# Fitting a minibinder to a bacterial thioesterase domain

The starting design is a helical minibinder of 79 residues. It lays its first two helices against a strand and a neighbouring helix of its target, a bacterial thioesterase domain-containing protein.

Target sequence: MNLIESLNIEYVHIHEHKLEAKMTLTQFHDQTFGYLHGGATIAFGETIAGYASNQKINKDEMAVGQNITANHMKPKKIEGYIIAKGKLMHKGKTSHVWSIEMLDENKVLISYLTVTNAIIKNKHFSEER

Starting binder sequence: GKLNADKKSDVIEEVYEELMALGQKKAANRLNLRLYATRLDTDEEMLKYIYRSLKRMGVSESDIQKVLDVARKMFKKLD

Predicted complex (target, then binder):
Amino acid sequence: MNLIESLNIEYVHIHEHKLEAKMTLTQFHDQTFGYLHGGATIAFGETIAGYASNQKINKDEMAVGQNITANHMKPKKIEGYIIAKGKLMHKGKTSHVWSIEMLDENKVLISYLTVTNAIIKNKHFSEER
Amino acid sequence: GKLNADKKSDVIEEVYEELMALGQKKAANRLNLRLYATRLDTDEEMLKYIYRSLKRMGVSESDIQKVLDVARKMFKKLD
Repeated sequence: MNLIESLNIEYVHIHEHKLEAKMTLTQFHDQTFGYLHGGATIAFGETIAGYASNQKINKDEMAVGQNITANHMKPKKIEGYIIAKGKLMHKGKTSHVWSIEMLDENKVLISYLTVTNAIIKNKHFSEER
Repeated sequence: GKLNADKKSDVIEEVYEELMALGQKKAANRLNLRLYATRLDTDEEMLKYIYRSLKRMGVSESDIQKVLDVARKMFKKLD
């Protein structure tokens, strides 16, 4: 089982300048004493922003994570789920910037992320036609 | 037809909702992620990938055809 499978992401919905995704919490996400590990929330955000950016680039390009900032404002118990709501704040030639709000079941903000993806050209991938 | 990113995303959402309505939650979640991870250039490629993926996941032929019908309707609507 790889990292993405372990995160237990139920869906990602990607639109032109927005994304929404759901991650159902399990013991895998436990920091200690039944609370969501902030790093799992960060991995969730990086994963879904990566999917979203990679839908918006050319075939000879790839989006790779360059920088992530995170503010964890509220503890979350490892029960139920969290919802990510992302906005594409910048879509440049060489970078995308996503802002992502992480919400609990009651739509309360528990974390806020900014994900910068670098857009790079890769000659080795351009041979797949 | 030709499959661009916006068309692909719209079809992915409808396929997800149909699988959920059929009670195929695990298949819906797994296929959703796989579709975004896979480069698909045409409607036909997307239909073939959906079929093969759902068959490998053990989804019934009847449910697979319902999902493919939804995808085909979306392709016509968006073209």

All structures and binding effects described here are computed, and none has been measured.

From helix 2, binder N32 and Y36 hydrogen-bond to the backbone of target V12 and I14, respectively. Helix 1 runs past target Y11, H13, I14, H15 and Q55, while a loop carrying binder R39 and D41 reaches target K59. Every mutation is made in the binder. Each mutant is built from and compared with the working design, meaning the best one so far.

## 1. A5→L and E17→D

In helix 1, binder A5 rests against target Q55, while binder E17 has no lasting contact. What follows from enlarging the first and shortening the second?

Predicted binding is about the same, so the starting design stays. The leucine reaches target I14, H15 and K56 as well as Q55, but touching more residues brings no evident benefit in this pair.

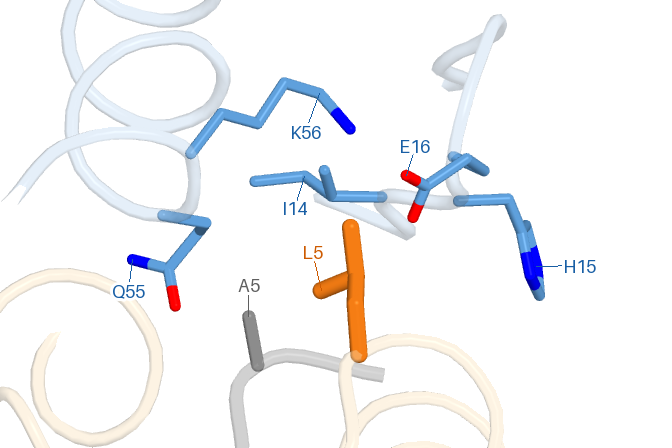
A5→L beside target I14, H15, E16, Q55 and K56, with the old side chain gray, the new one orange and target residues blue. Here and below, any dashes link polar atoms that lie close in one sampled model; the text goes by what most predictions agree on, which may be fewer bonds.

## 2. S9→G and I50→M

Binder S9 hydrogen-bonds to the backbone of target I14, and binder I50 lies off the interface in helix 3. How do glycine and methionine compare?

This mutant is predicted to bind better and becomes the working design. G9 only grazes target I14 and H15, but binder D6 gains a hydrogen bond to the target E16 backbone, and binder D10 gains one to target H15. Removing the serine side chain may let helix 1 settle closer, though M50 could also contribute.

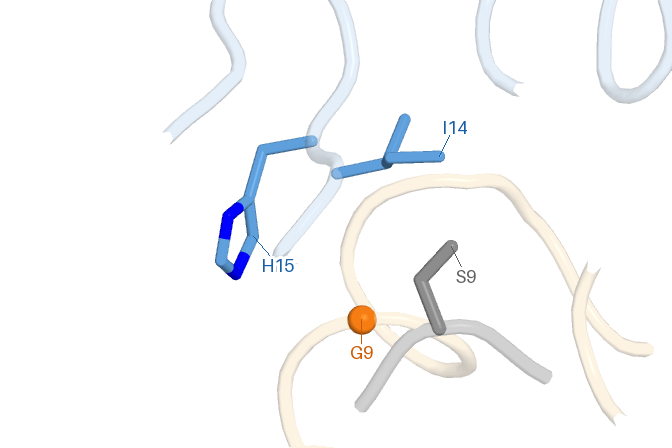
S9→G beside target I14 and H15.

## 3. D6→N and K8→M

Binder D6 lies against target H15 and E16, bonding to the latter's backbone, while binder K8 hydrogen-bonds to target Q55. What happens when both lose their charge?

The modelled interface deteriorates, and the pair is dropped. N6 keeps the backbone bond, but M8 merely brushes target Q55, and binder D10 loses its bond to target H15. These lost polar contacts probably outweigh a new contact between binder A37 and target Y51.

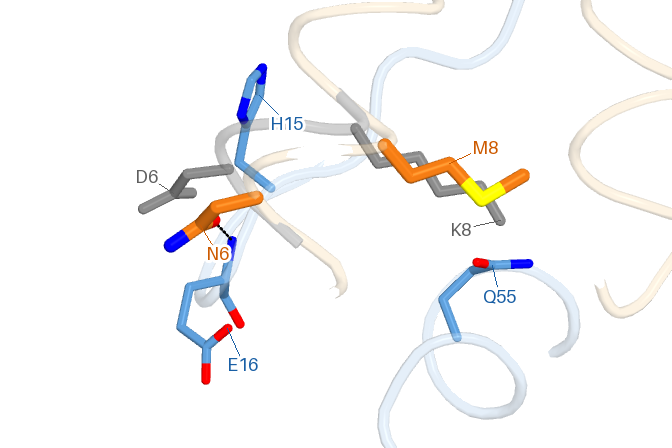
D6→N and K8→M with target H15, E16 and Q55.

## 4. E13→A and L33→K

Binder E13 leans on target H13, and binder L33, in helix 2, on target I9. How do alanine and lysine fare in their places?

The result is a predicted loss, so neither is kept. Both contacts survive, and K33 adds a hydrogen bond to the target I9 backbone. In the loop, however, binder R39 loses its bond to target N58, and binder D41 its packing against target K59. The binder may shift, and either mutation could be responsible.

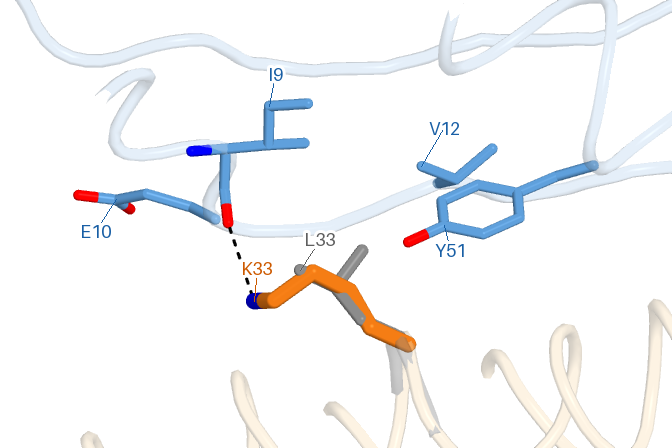
L33→K near target I9, E10, V12 and Y51.

## 5. E13→N

Binder E13, which touches target H13, now changes alone. What does a shorter, neutral amide do here?

It is expected to hurt greatly, and E13 stays. N13 still meets target H13, but binder Y16 no longer does, and the bond from binder D10 to target H15 disappears. Position 13 seems to support its neighbours' contacts, and asparagine's low helix propensity may add to the cost.

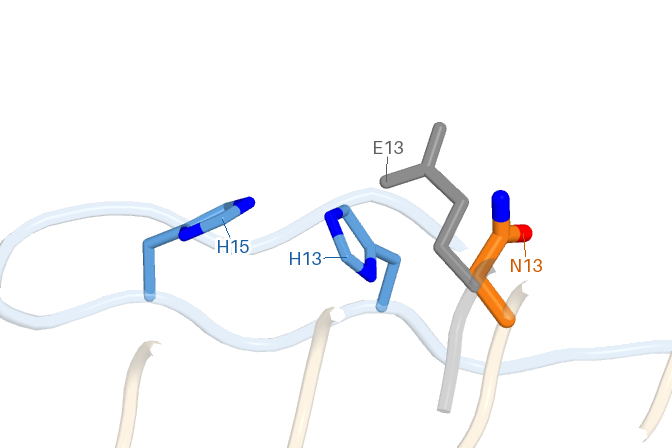
E13→N beside target H13 and H15.

## 6. E13→D and R39→K

Binder E13 sits against target H13. Binder R39 hydrogen-bonds to the backbone of target I57 and N58 and lies along K59. What comes of two swaps that preserve charge?

The mutant is predicted to bind far worse and is set aside. D13 hydrogen-bonds to target H13, but K39 keeps only the bond to target N58, and binder D6 and D10 lose their hydrogen bonds. Length and shape apparently matter beyond charge, although the two effects cannot be separated.

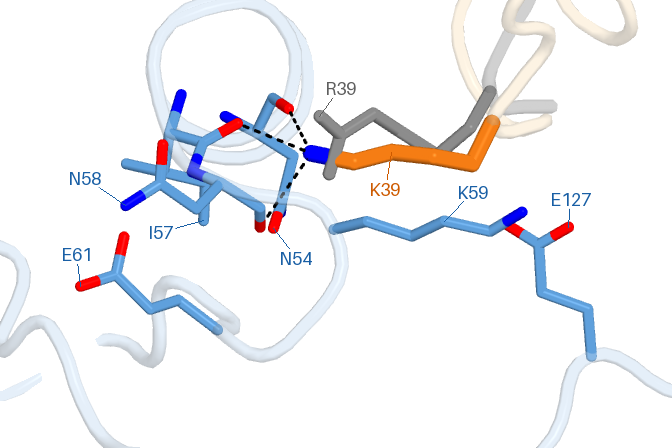
R39→K with target N54, I57, N58, K59, E61 and E127.

## 7. G9→W

Binder G9 makes only glancing contact with target I14 and H15. What if the smallest residue becomes the largest?

A large predicted loss follows, and glycine remains. The binder can no longer be placed reliably on the target, so there are no new contacts to interpret. Most likely the indole ring has no room where helix 1 passes the strand.

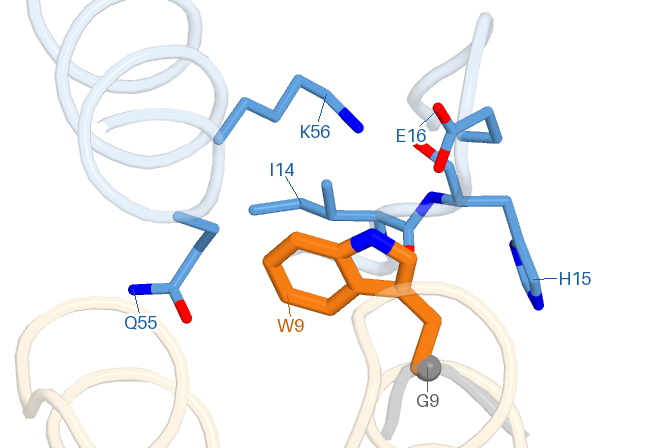
G9→W laid onto the earlier design's pose, near target I14, H15, E16, Q55 and K56.

## 8. A5→G and D41→L

Binder A5 lightly touches target I14, H15, E16 and K56, while binder D41 forms a salt bridge with target K59. How does the interface respond to this pair?

Predicted binding is much worse, with no dependable bound arrangement, and both mutations are discarded. Leucine cannot form the salt bridge, and glycine may loosen the start of helix 1. Either could account for the result.

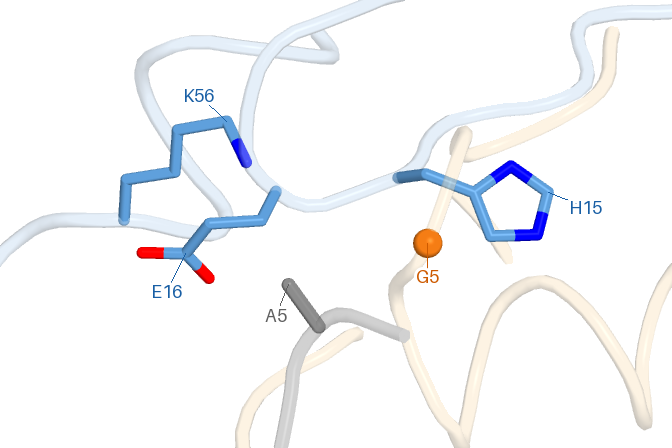
A5→G overlaid on the earlier design's pose, with target H15, E16 and K56.

## 9. G9→A and D10→K

Binder G9 skims target I14 and H15, and binder D10 hydrogen-bonds to that histidine. What is the effect of adding a methyl group and reversing the adjacent charge?

The modelled interface deteriorates sharply, leaving the working design unchanged. A9 scarcely reaches target I14, K10 finds no stable partner, and binder D6 loses its bond to target E16. Lysine cannot accept a hydrogen bond as aspartate does, and the methyl may push the helix outward, but neither effect is isolated.

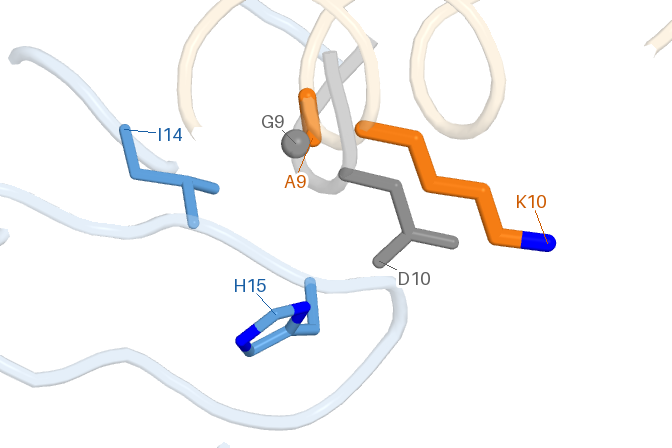
G9→A and D10→K beside target I14 and H15.

## 10. N32→W

Binder N32 nestles against target Y11 and hydrogen-bonds to the target V12 backbone. How does a large aromatic ring fare here?

Tryptophan is expected to hurt severely and is not adopted. The prediction yields no trustworthy placement of the binder. A compact amide suits an exposed strand backbone, and the bulky ring probably both breaks that bond and crowds the site.

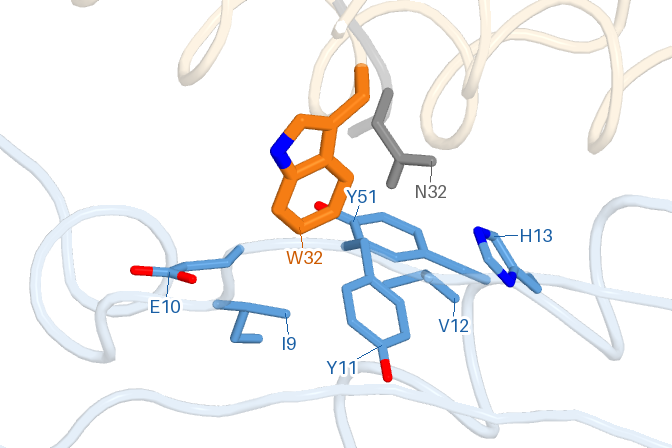
N32→W among target I9, E10, Y11, V12, H13 and Y51.

## 11. E13→F and M20→K

Binder E13 contacts target H13, whereas binder M20, further along helix 1, has no regular target partner. What do phenylalanine and lysine bring?

They bring a predicted gain, and both enter the working design. F13 spans target Y11 and H13, and binder D10 adds a hydrogen bond to target H13. Some contacts lapse, including binder Y16 with target H13 and binder R39 with target N58. A phenyl ring plausibly suits the two aromatic target side chains, though K20 may share the credit.

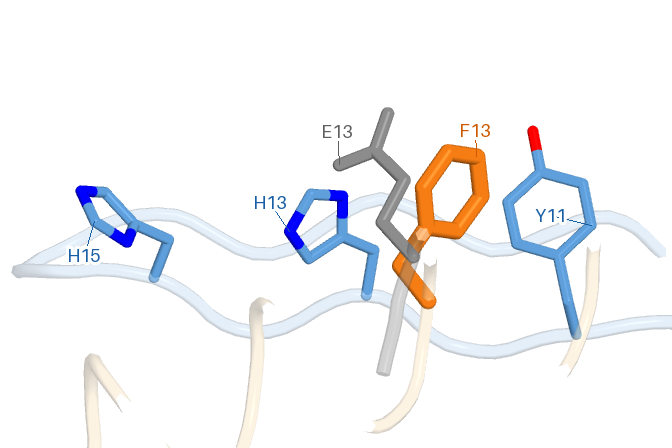
E13→F with target Y11, H13 and H15.

## 12. F13→Q and D41→E

Binder F13 covers target Y11 and H13, and binder D41 pairs with target K59. What happens with an amide in place of the ring and a longer acid in the loop?

This mutant is predicted to bind much worse and is dropped. E41 keeps the salt bridge, but Q13 loses target Y11, and binder D10 no longer bonds to either histidine. That points toward the missing ring as the cause, without excluding E41.

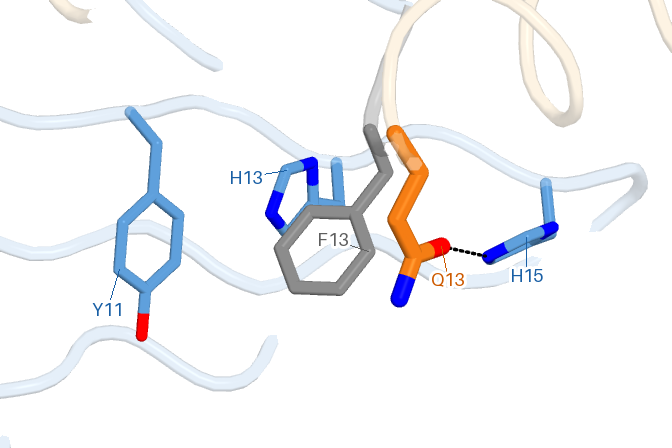
F13→Q with target Y11, H13 and H15.

## 13. Q24→L

Binder Q24 occupies the loop after helix 1 and has no persistent target contact. Does a hydrophobic replacement matter?

Predicted binding is essentially unchanged, so Q24 stays. Leucine finds no target partner either, presumably because this position is too far from the interface.

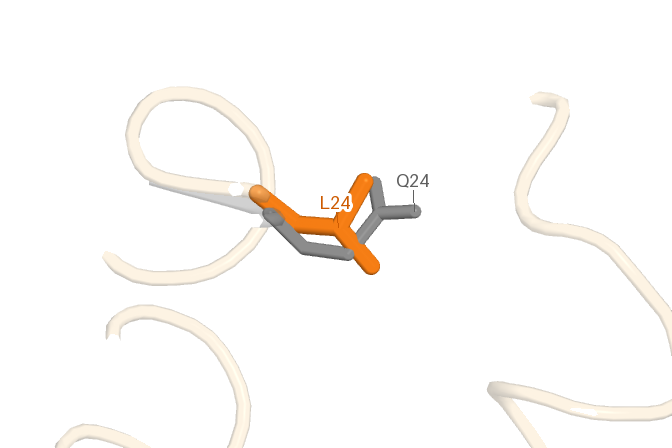
Q24→L, with no target residue close enough to be drawn.

## 14. V70→A

Binder V70 belongs to helix 4 and does not engage the target. What does trimming it do?

The modelled interface holds about level, and the working design keeps valine. Alanine is also out of contact, and the fold appears to tolerate the smaller side chain.

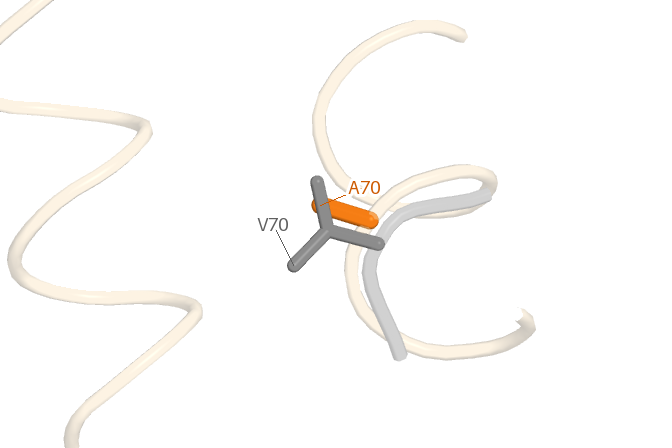
V70→A, with no target residue near enough to show.

## 15. N29→R

Binder N29, in helix 2, rests against target E10. How does a long, positively charged side chain change things?

Arginine is expected to help and is carried forward. It forms a salt bridge with target E10 and a hydrogen bond to target N8. Binder Y16 also gains a hydrogen bond to target E10, while binder K25 gives up its salt bridge there. The likely advantage is that arginine's broad guanidinium group can engage the acid and the nearby amide together.

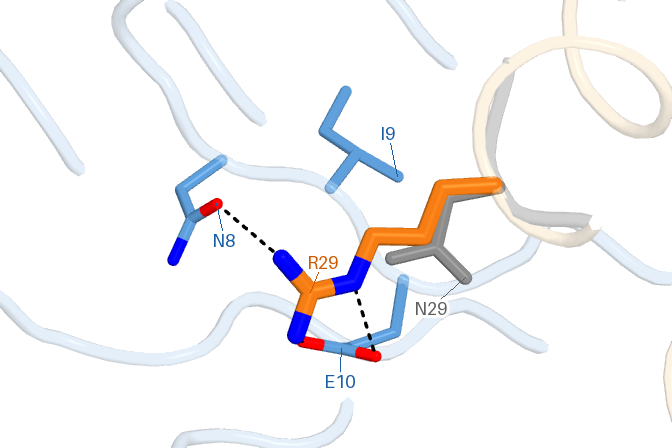
N29→R beside target N8, I9 and E10.

## 16. D6→E and D10→I

Binder D6 touches target H15 and bonds to the target E16 backbone, while binder D10 hydrogen-bonds to target H13 and H15. What if the first grows longer and the second turns hydrophobic?

The predicted loss is large, and neither mutation is kept. E6 brings its negative charge close to that of target E16, and I10 hardly reaches target H13. Repulsion and missing hydrogen bonds probably both contribute.

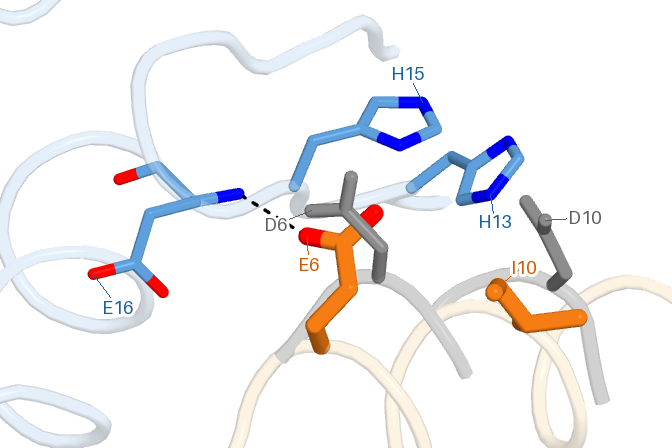
D6→E and D10→I with target H13, H15 and E16.

## What this target wants from a binder

The best design overall is mutant 15, which carries S9→G, E13→F, M20→K, N29→R and I50→M. It is predicted to bind far better than the starting design, and its interface is modelled with confidence.

Final binder sequence: GKLNADKKGDVIFEVYEELKALGQKKAARRLNLRLYATRLDTDEEMLKYMYRSLKRMGVSESDIQKVLDVARKMFKKLD

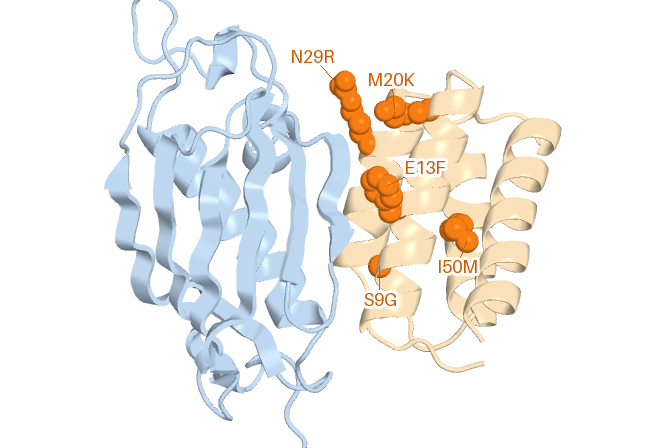
The whole final complex, with the target pale blue, the binder pale orange and side chains that differ from the start as orange spheres.

Along helix 1, the predictions favor short acids at binder positions 6 and 10, the first for the target E16 backbone and the second for target H13 and H15. They also favor glycine at 9 and a phenyl ring at 13 against target Y11 and H13, although each arrives alongside a second mutation. Binder K8 and Y16 supply hydrogen bonds to target Q55 and E10, respectively.

On helix 2, they favor arginine at 29 for target E10 and N8, and a compact amide at 32 for the target V12 backbone. Binder L33 covers target I9. Binder Y36, which is never varied, lies against target V12, I14, Y51 and Q55. In the loop, binder R39 bonds to the backbone of target N54 and I57, and binder D41 pairs with target K59.

The clearest things to avoid, each a large predicted loss alone, are tryptophan at binder position 9 or 32 and asparagine at 13. The paired mutations also argue, less directly, against replacing binder D10, lengthening the acid near target E16 or removing the acid opposite target K59.